The target is a DUF86 domain-containing protein.

Target sequence: MYLDDILEAITKIQGYTEGMNMQSFSASSLVIDAVIRNIEVIGEAAKNLPEEIKEHHPEVPWSQIIGTRNKVVHQYFGVDLDIIWHTLQEELPIFYGQVKQIRSKFTG

Starting minibinder sequence: QFFLGSAGLAALLFLYSLAIARMMKEAPGDKESREIVAEMKEAYDKIVEIVDDDDDDEEEEEEIEENLKKFKDLYKAYIKKKNQ

Structure prediction before any mutation:
Amino acid sequence: MYLDDILEAITKIQGYTEGMNMQSFSASSLVIDAVIRNIEVIGEAAKNLPEEIKEHHPEVPWSQIIGTRNKVVHQYFGVDLDIIWHTLQEELPIFYGQVKQIRSKFTG
Amino acid sequence: QFFLGSAGLAALLFLYSLAIARMMKEAPGDKESREIVAEMKEAYDKIVEIVDDDDDDEEEEEEIEENLKKFKDLYKAYIKKKNQ
Repeated sequence: MYLDDILEAITKIQGYTEGMNMQSFSASSLVIDAVIRNIEVIGEAAKNLPEEIKEHHPEVPWSQIIGTRNKVVHQYFGVDLDIIWHTLQEELPIFYGQVKQIRSKFTG
Repeated sequence: QFFLGSAGLAALLFLYSLAIARMMKEAPGDKESREIVAEMKEAYDKIVEIVDDDDDDEEEEEEIEENLKKFKDLYKAYIKKKNQ
């Protein structure tokens, strides 16, 4: 069930970053890569959710959620890790709660 | 500075979409905050338009980088203002 894939991926990210701060996060390329990979899992699972679920839960920005894209980008882009860290701390728990609420409406 | 390829960019845009949605839902009362959020949304939309385009153009990839930097700067400005 794609909702379970989302919840599991968020739980992994939270476990990987447990006890960290922005400085320790920025120093760990292994954790950064693991976080990015699990966010990709989340995006793909969210893209594959039934449209009925998405229509009933407009509080989540489904249309803005990026999953796997058709375009292949051939270069790397510079990104400050502090914005990644801040968004992980501020936004991901809210999204987790939203998905958990949606999941609770289904058995199995 | 951390560098992203295609898969990492998708992950970053996911996080940005959550931030934009929350900031727009907060509907800040002051004009400056509303303008920052609008500019963040614009920068985000430009990146998504390029990523969704089936065109492989080096100029477009430079535009992605420009808008990522713009989004980052605006996000930091928004958070700083909200905390003041």

Every structure and outcome described here is computed by a prediction model, and none rests on a measurement of binding.

The first step, S6Y+S17M, is predicted to be neutral. Both edits replace a serine in the binder's first helix with a larger side chain. Position 6 trades a hydrogen bond to the backbone of the target's V73 for packing against that residue, while position 17 moves from the target's Q64 to P61 and I65. The new packing may simply offset the lost bond. The starting design remains the incumbent.

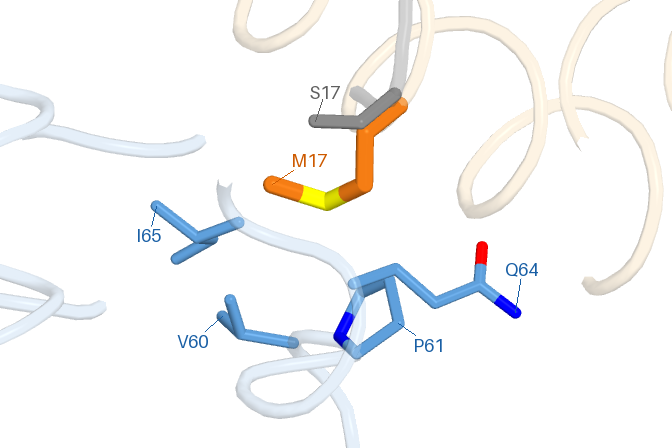
S17M near the target's P61, Q64 and I65, with the old side chain gray, the new one orange and target residues blue. These views use one predicted model apiece and draw its polar contacts as dashes; the text follows the consensus of the predictions, so the two can differ.

F14V+I79S is predicted to be harmless, though it is not retained. In the first helix, F14 lies against the target's I39, I42, I65 and F95, and the shorter valine reaches only I39 and I65. In the third helix, serine gives up the isoleucine's contact with the target's H86. Neither the full reach of the ring nor that contact appears essential.

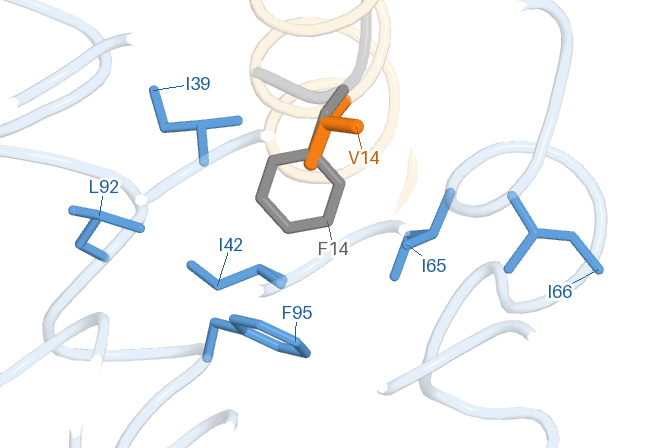
F14V among the target's I39, I42, I65 and F95.

R22F+L68T is predicted to impair binding severely and is discarded. The binder's R22 forms a salt bridge with the target's E91 and lies against I94, while the binder's L68 rests on the target's F77. Phenylalanine cannot pair with a carboxylate, and threonine offers an aromatic ring less nonpolar surface than leucine. Either could matter, but the variant has no reliable modelled arrangement from which to judge.

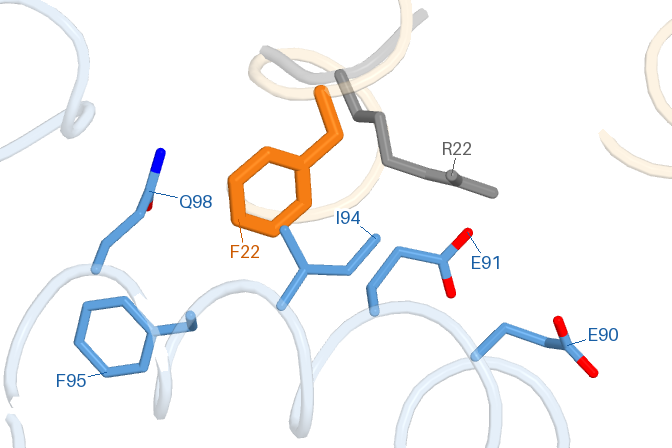
R22F beside the target's E91 and I94.

With L12F+K72L, the modelled interaction is essentially unchanged, and the incumbent stays. Phenylalanine at position 12 meets the same target residues as leucine, V79 and I84, so its extra bulk finds no new partner. In the third helix, L72 keeps the lysine's contact with the target's I83 but loses the salt bridge to D80, which seems dispensable here.

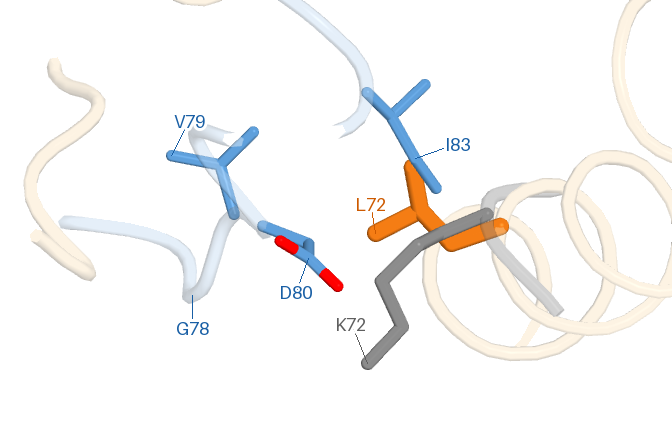
K72L next to the target's D80 and I83.

A19L+V51W is predicted to improve binding and becomes the incumbent. In the second helix, the binder's V51 touches only the target's R69; tryptophan instead lies against K71 and V73 and hydrogen bonds to the K71 backbone. L19 exchanges the alanine's contact with the target's E91 for glancing ones with I83, H86, T87 and E91. A broad ring that can also donate a hydrogen bond plausibly suits this target loop, although the two edits are not tested apart.

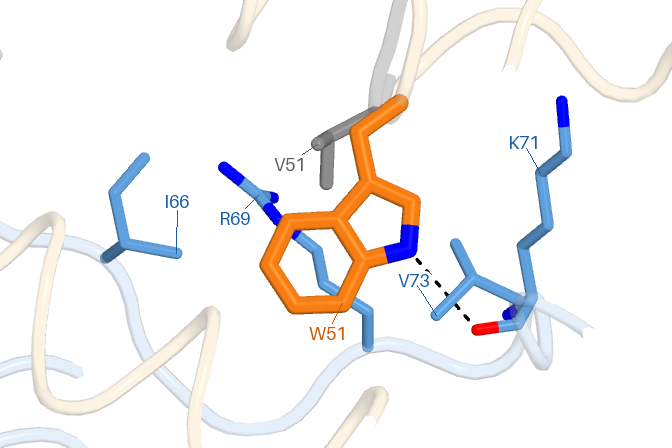
V51W with the target's R69, K71 and V73.

The modelled interaction gets much weaker with L9R+F14I+Y44H+I50F, which is set aside. R9 still touches the target's F77 and adds Y76, but brings a charge to an aromatic surface. The binder's I14 loses the target's I42 and F95, and H44 loses the tyrosine's hydrogen bond to the target's Q64 backbone. Positions 50 and 51 both lose their bonds to the target's K71. Valine at position 14 was tolerated with the same reduced contacts, so the cause more likely lies among the other edits.

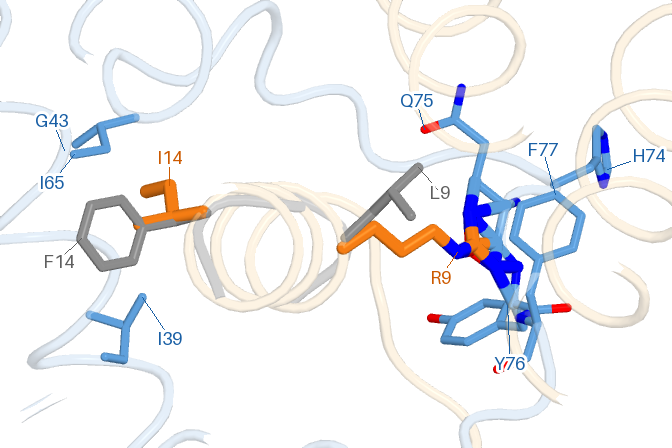
F14I and L9R with the target's I39, I65, Y76 and F77.

Q1S+L12A is predicted to be beneficial and is carried forward. At the binder's N-terminus, serine gives up packing on the target's G78 and only grazes V79. A12 likewise just brushes the target's I84, where leucine covered both V79 and I84. Nearby, the binder's Y16 gains contact with the target's I84, and its L18 with the target's I65. A smaller residue may let the helix settle differently, but the tolerance of phenylalanine at position 12 argues against simple crowding.

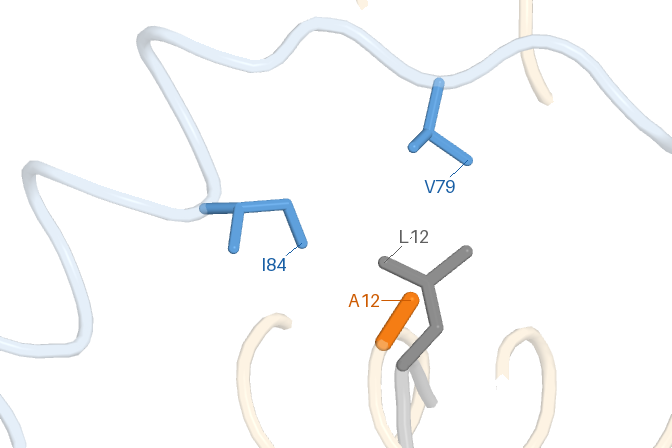
L12A facing the target's V79 and I84.

E62F+I64V, both in the third helix, is predicted to be neutral and is not kept. Position 62 hardly reaches the target's Q75 as either glutamate or phenylalanine, so the ring has little to pack against. Valine at position 64 preserves the isoleucine's contact with the target's F77 despite being one carbon smaller.

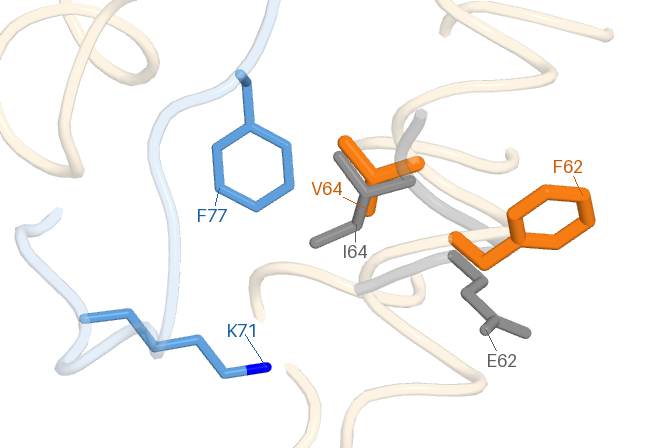
I64V and E62F near the target's K71 and F77.

F2V+L18K is predicted to be strongly deleterious, so the incumbent stands. In the binder's short strand, V2 retains the backbone pairing with the target's V79 and the contacts with I32 and L81. In the first helix, K18 loses the leucine's contacts with the target's I65 and L92 while remaining against P61, E91 and F95. Placing a charge in this largely hydrophobic patch is the likelier cost, even with a glutamate nearby, though valine may contribute.

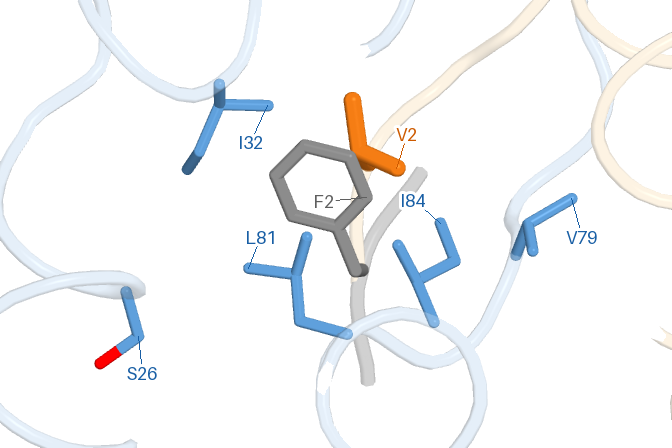
F2V with the target's I32, V79 and L81.

L15T+Y44H is predicted to be harmful and is dropped. The binder's L15 sits among the target's I39, I84, T87 and L88, whereas the shorter, more polar threonine touches only T87. This probably leaves a hydrophobic pocket underfilled. Histidine at position 44 keeps contact with the target's Q64, but it has now appeared in two unfavorable steps and cannot be excluded as a cause.

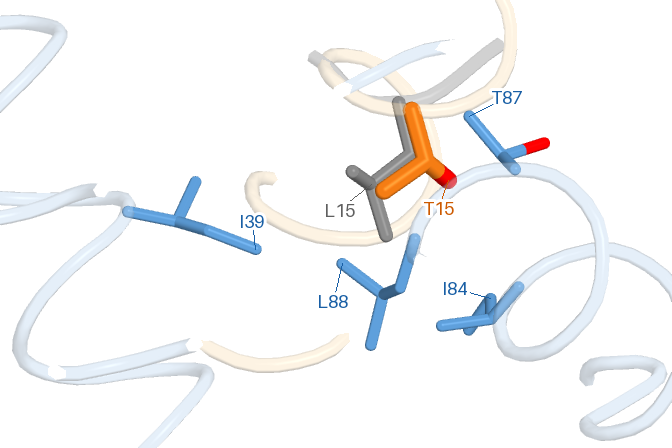
L15T among the target's I39, I84, T87 and L88.

The modelled interaction gets stronger with R22K+E61A, the new incumbent. Lysine conserves the arginine's salt bridge to the target's E91 and its packing on I94. In the third helix, E61 touches the target's V73, H74, Q75 and F77 and hydrogen bonds to the H74 backbone; alanine keeps only Q75. The lost contacts do not explain the gain. One possibility is that confining a carboxylate against this loop costs more in desolvation than its hydrogen bond repays.

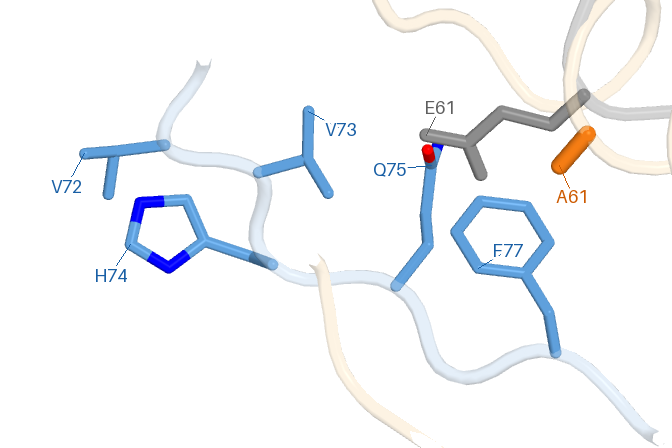
E61A beside the target's V73, H74, Q75 and F77.

V48T+K76G is predicted to leave binding about the same and is not adopted. The binder's V48 makes only marginal contact with the target's T68, so threonine has little to lose. Glycine at position 76 removes a salt bridge to the target's D82, suggesting that this pair, like that of the binder's K72, contributes little.

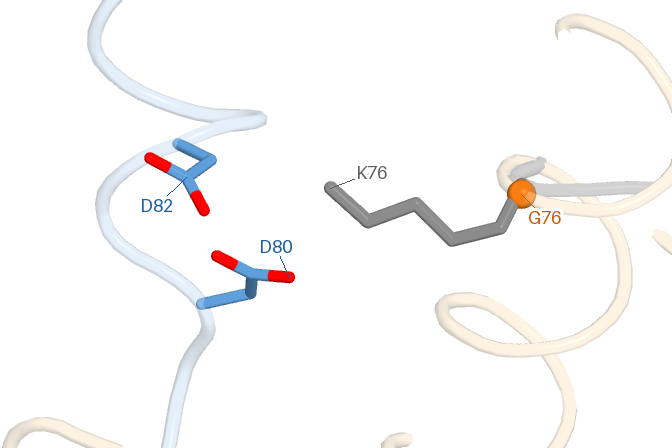
K76G opposite the target's D80 and D82.

A61S+F71E is predicted to impair binding, and the incumbent is kept. S61 gains a hydrogen bond to the target's Q75 and contact with F77. Position 71 only skims the target's I83 before and after, but glutamate introduces a charge near that hydrophobic residue, and the binder's K72 loses its contact there. Both edits add polarity, which may carry a desolvation cost that the new hydrogen bond does not cover.

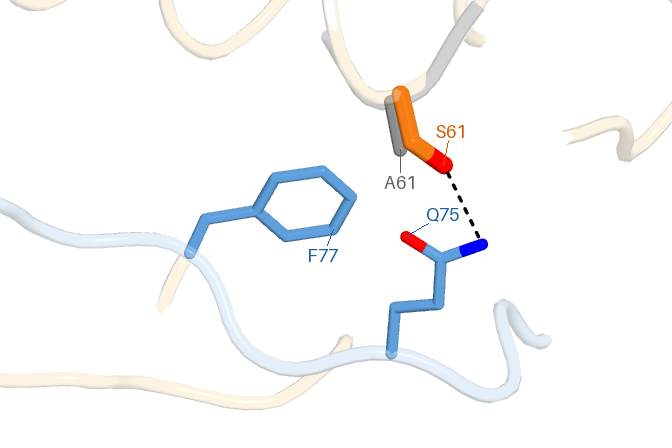
A61S with the target's Q75 and F77.

F2L+K22R is predicted to be neutral and does not displace the incumbent. L2 keeps the strand pairing with the target's V79 and the packing on L81, while exchanging I32 for S26. Arginine at position 22 maintains the salt bridge to the target's E91. The two basic residues look interchangeable, which indirectly points to E61A as the source of the earlier gain.

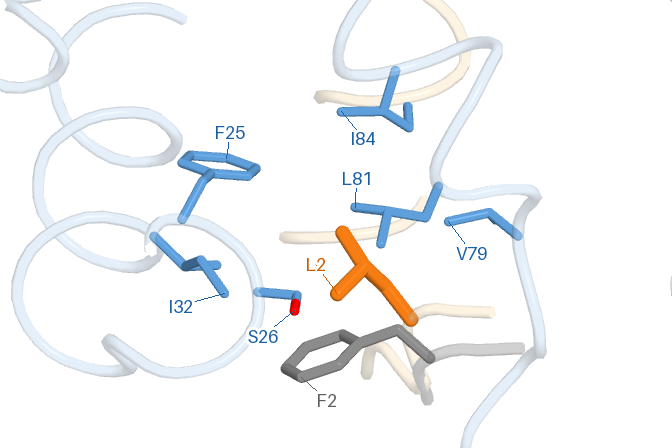
F2L near the target's S26, I32, V79 and L81.

K22M+V48Y+E65I+L68N is predicted to be very harmful and is rejected. M22 still packs on the target's E91 and I94 but cannot form the salt bridge, and the binder's Y48 reaches the target's Q64. Isoleucine at position 65 loses the target's F77 and a hydrogen bond to the G78 backbone; the binder's N68 picks up both but leaves the target's V79. The binder's L4 also loses its strand pairing with the target's F77. As with R22F+L68T, a large predicted loss accompanies an uncharged position 22 and a polar position 68, so their effects remain entangled.

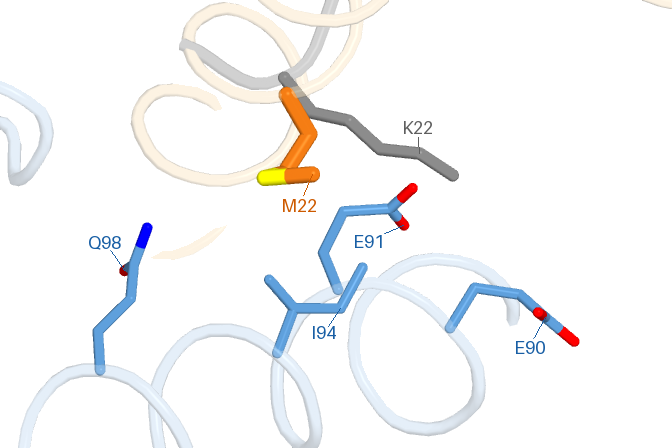
K22M beside the target's E91 and I94.

G5F+A11V is predicted to weaken binding sharply and is also left behind. G5 links the binder's strand to its first helix, and phenylalanine there adds packing on the target's Y76. V11 meets the same target residues as alanine, I36 and I39. However, the binder's F2 loses both its contact with the target's I32 and its backbone pairing with V79. The turn may need glycine's flexibility, or the branched valine may push the helix outward and displace the strand.

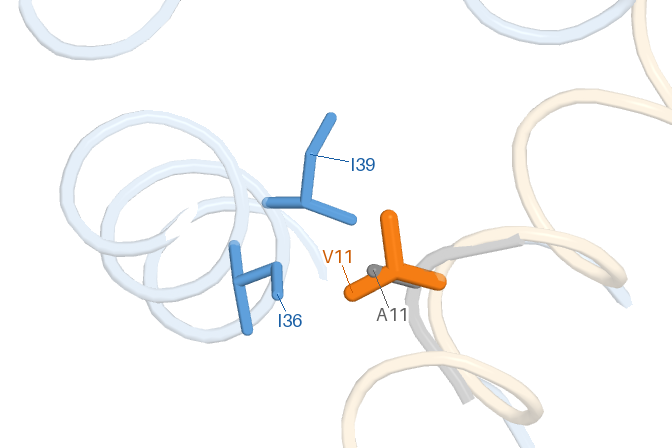
A11V against the target's I36 and I39.

F2Y+S17L+V48I+E65K is predicted to be helpful and becomes the incumbent. Y2 preserves the phenylalanine's contacts, adds the target's S29 and hydrogen bonds to D33, a good match for a hydrophobic site with a polar rim. L17 adds the target's I65 to P61 and Q64, and the binder's I48 reaches the target's I66. The binder's K65 stays on the target's F77 and hydrogen bonds to Q75 instead of G78. No edit is isolated, and methionine at position 17 also reached the target's I65 in a neutral step.

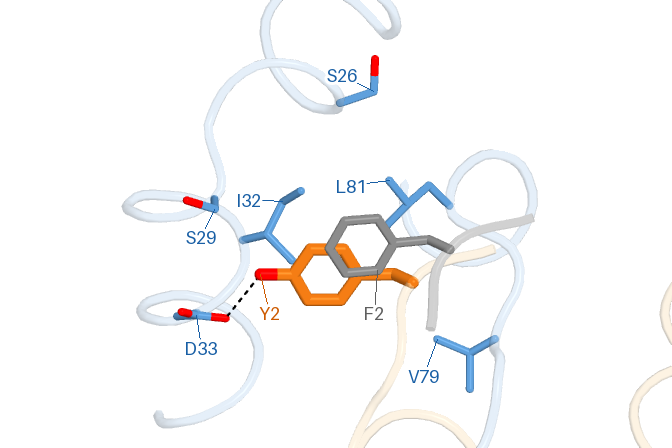
F2Y with the target's S29, I32, D33, V79 and L81.

The best design therefore carries Q1S+F2Y+L12A+S17L+A19L+R22K+V48I+V51W+E61A+E65K. Its modelled interface is confident, and it is predicted to bind far better than the starting design.

Final sequence: SYFLGSAGLAAALFLYLLLIAKMMKEAPGDKESREIVAEMKEAYDKIIEIWDDDDDDEEEAEEIKENLKKFKDLYKAYIKKKNQ

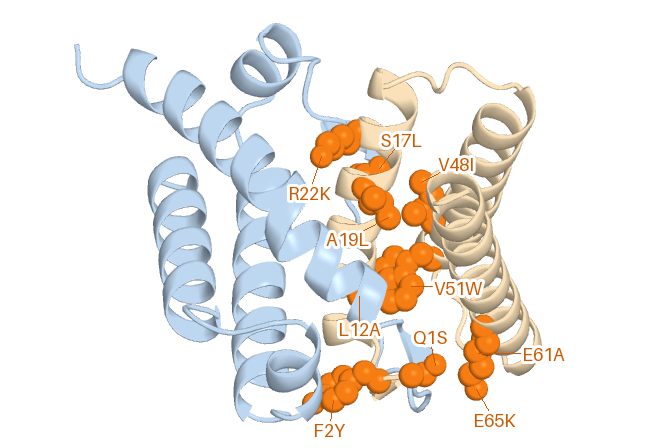
The final complex, with the target pale blue, the binder pale orange and side chains that differ from the start as orange spheres.

The predictions favor a binder that pairs a short strand with the target's F77 and V79 and lays a hydrophobic helix face beside it. Binder position 2 suits tyrosine, which packs on the target's I32 and L81 while reaching D33. Leucines at binder positions 15 and 18 cover the target's I39, I84, L88, L92 and F95, while positions 12 and 14 accept a range of nonpolar sizes. A basic residue at binder position 22 complements the target's E91. The favored designs also have tryptophan at position 51 against the target's long loop, alanine at 61 and leucine at 68 near the target's F77.

Because the edits come in groups, the cautions are inferences. The predictions disfavor polar or charged residues at binder positions 15, 18, 68 and 71, loss of the charge at 22, histidine at 44, and added bulk at 5 and 11 together. Salt bridges to the target's D80 and D82 appear optional, and an extra contact or hydrogen bond does not by itself ensure stronger predicted binding.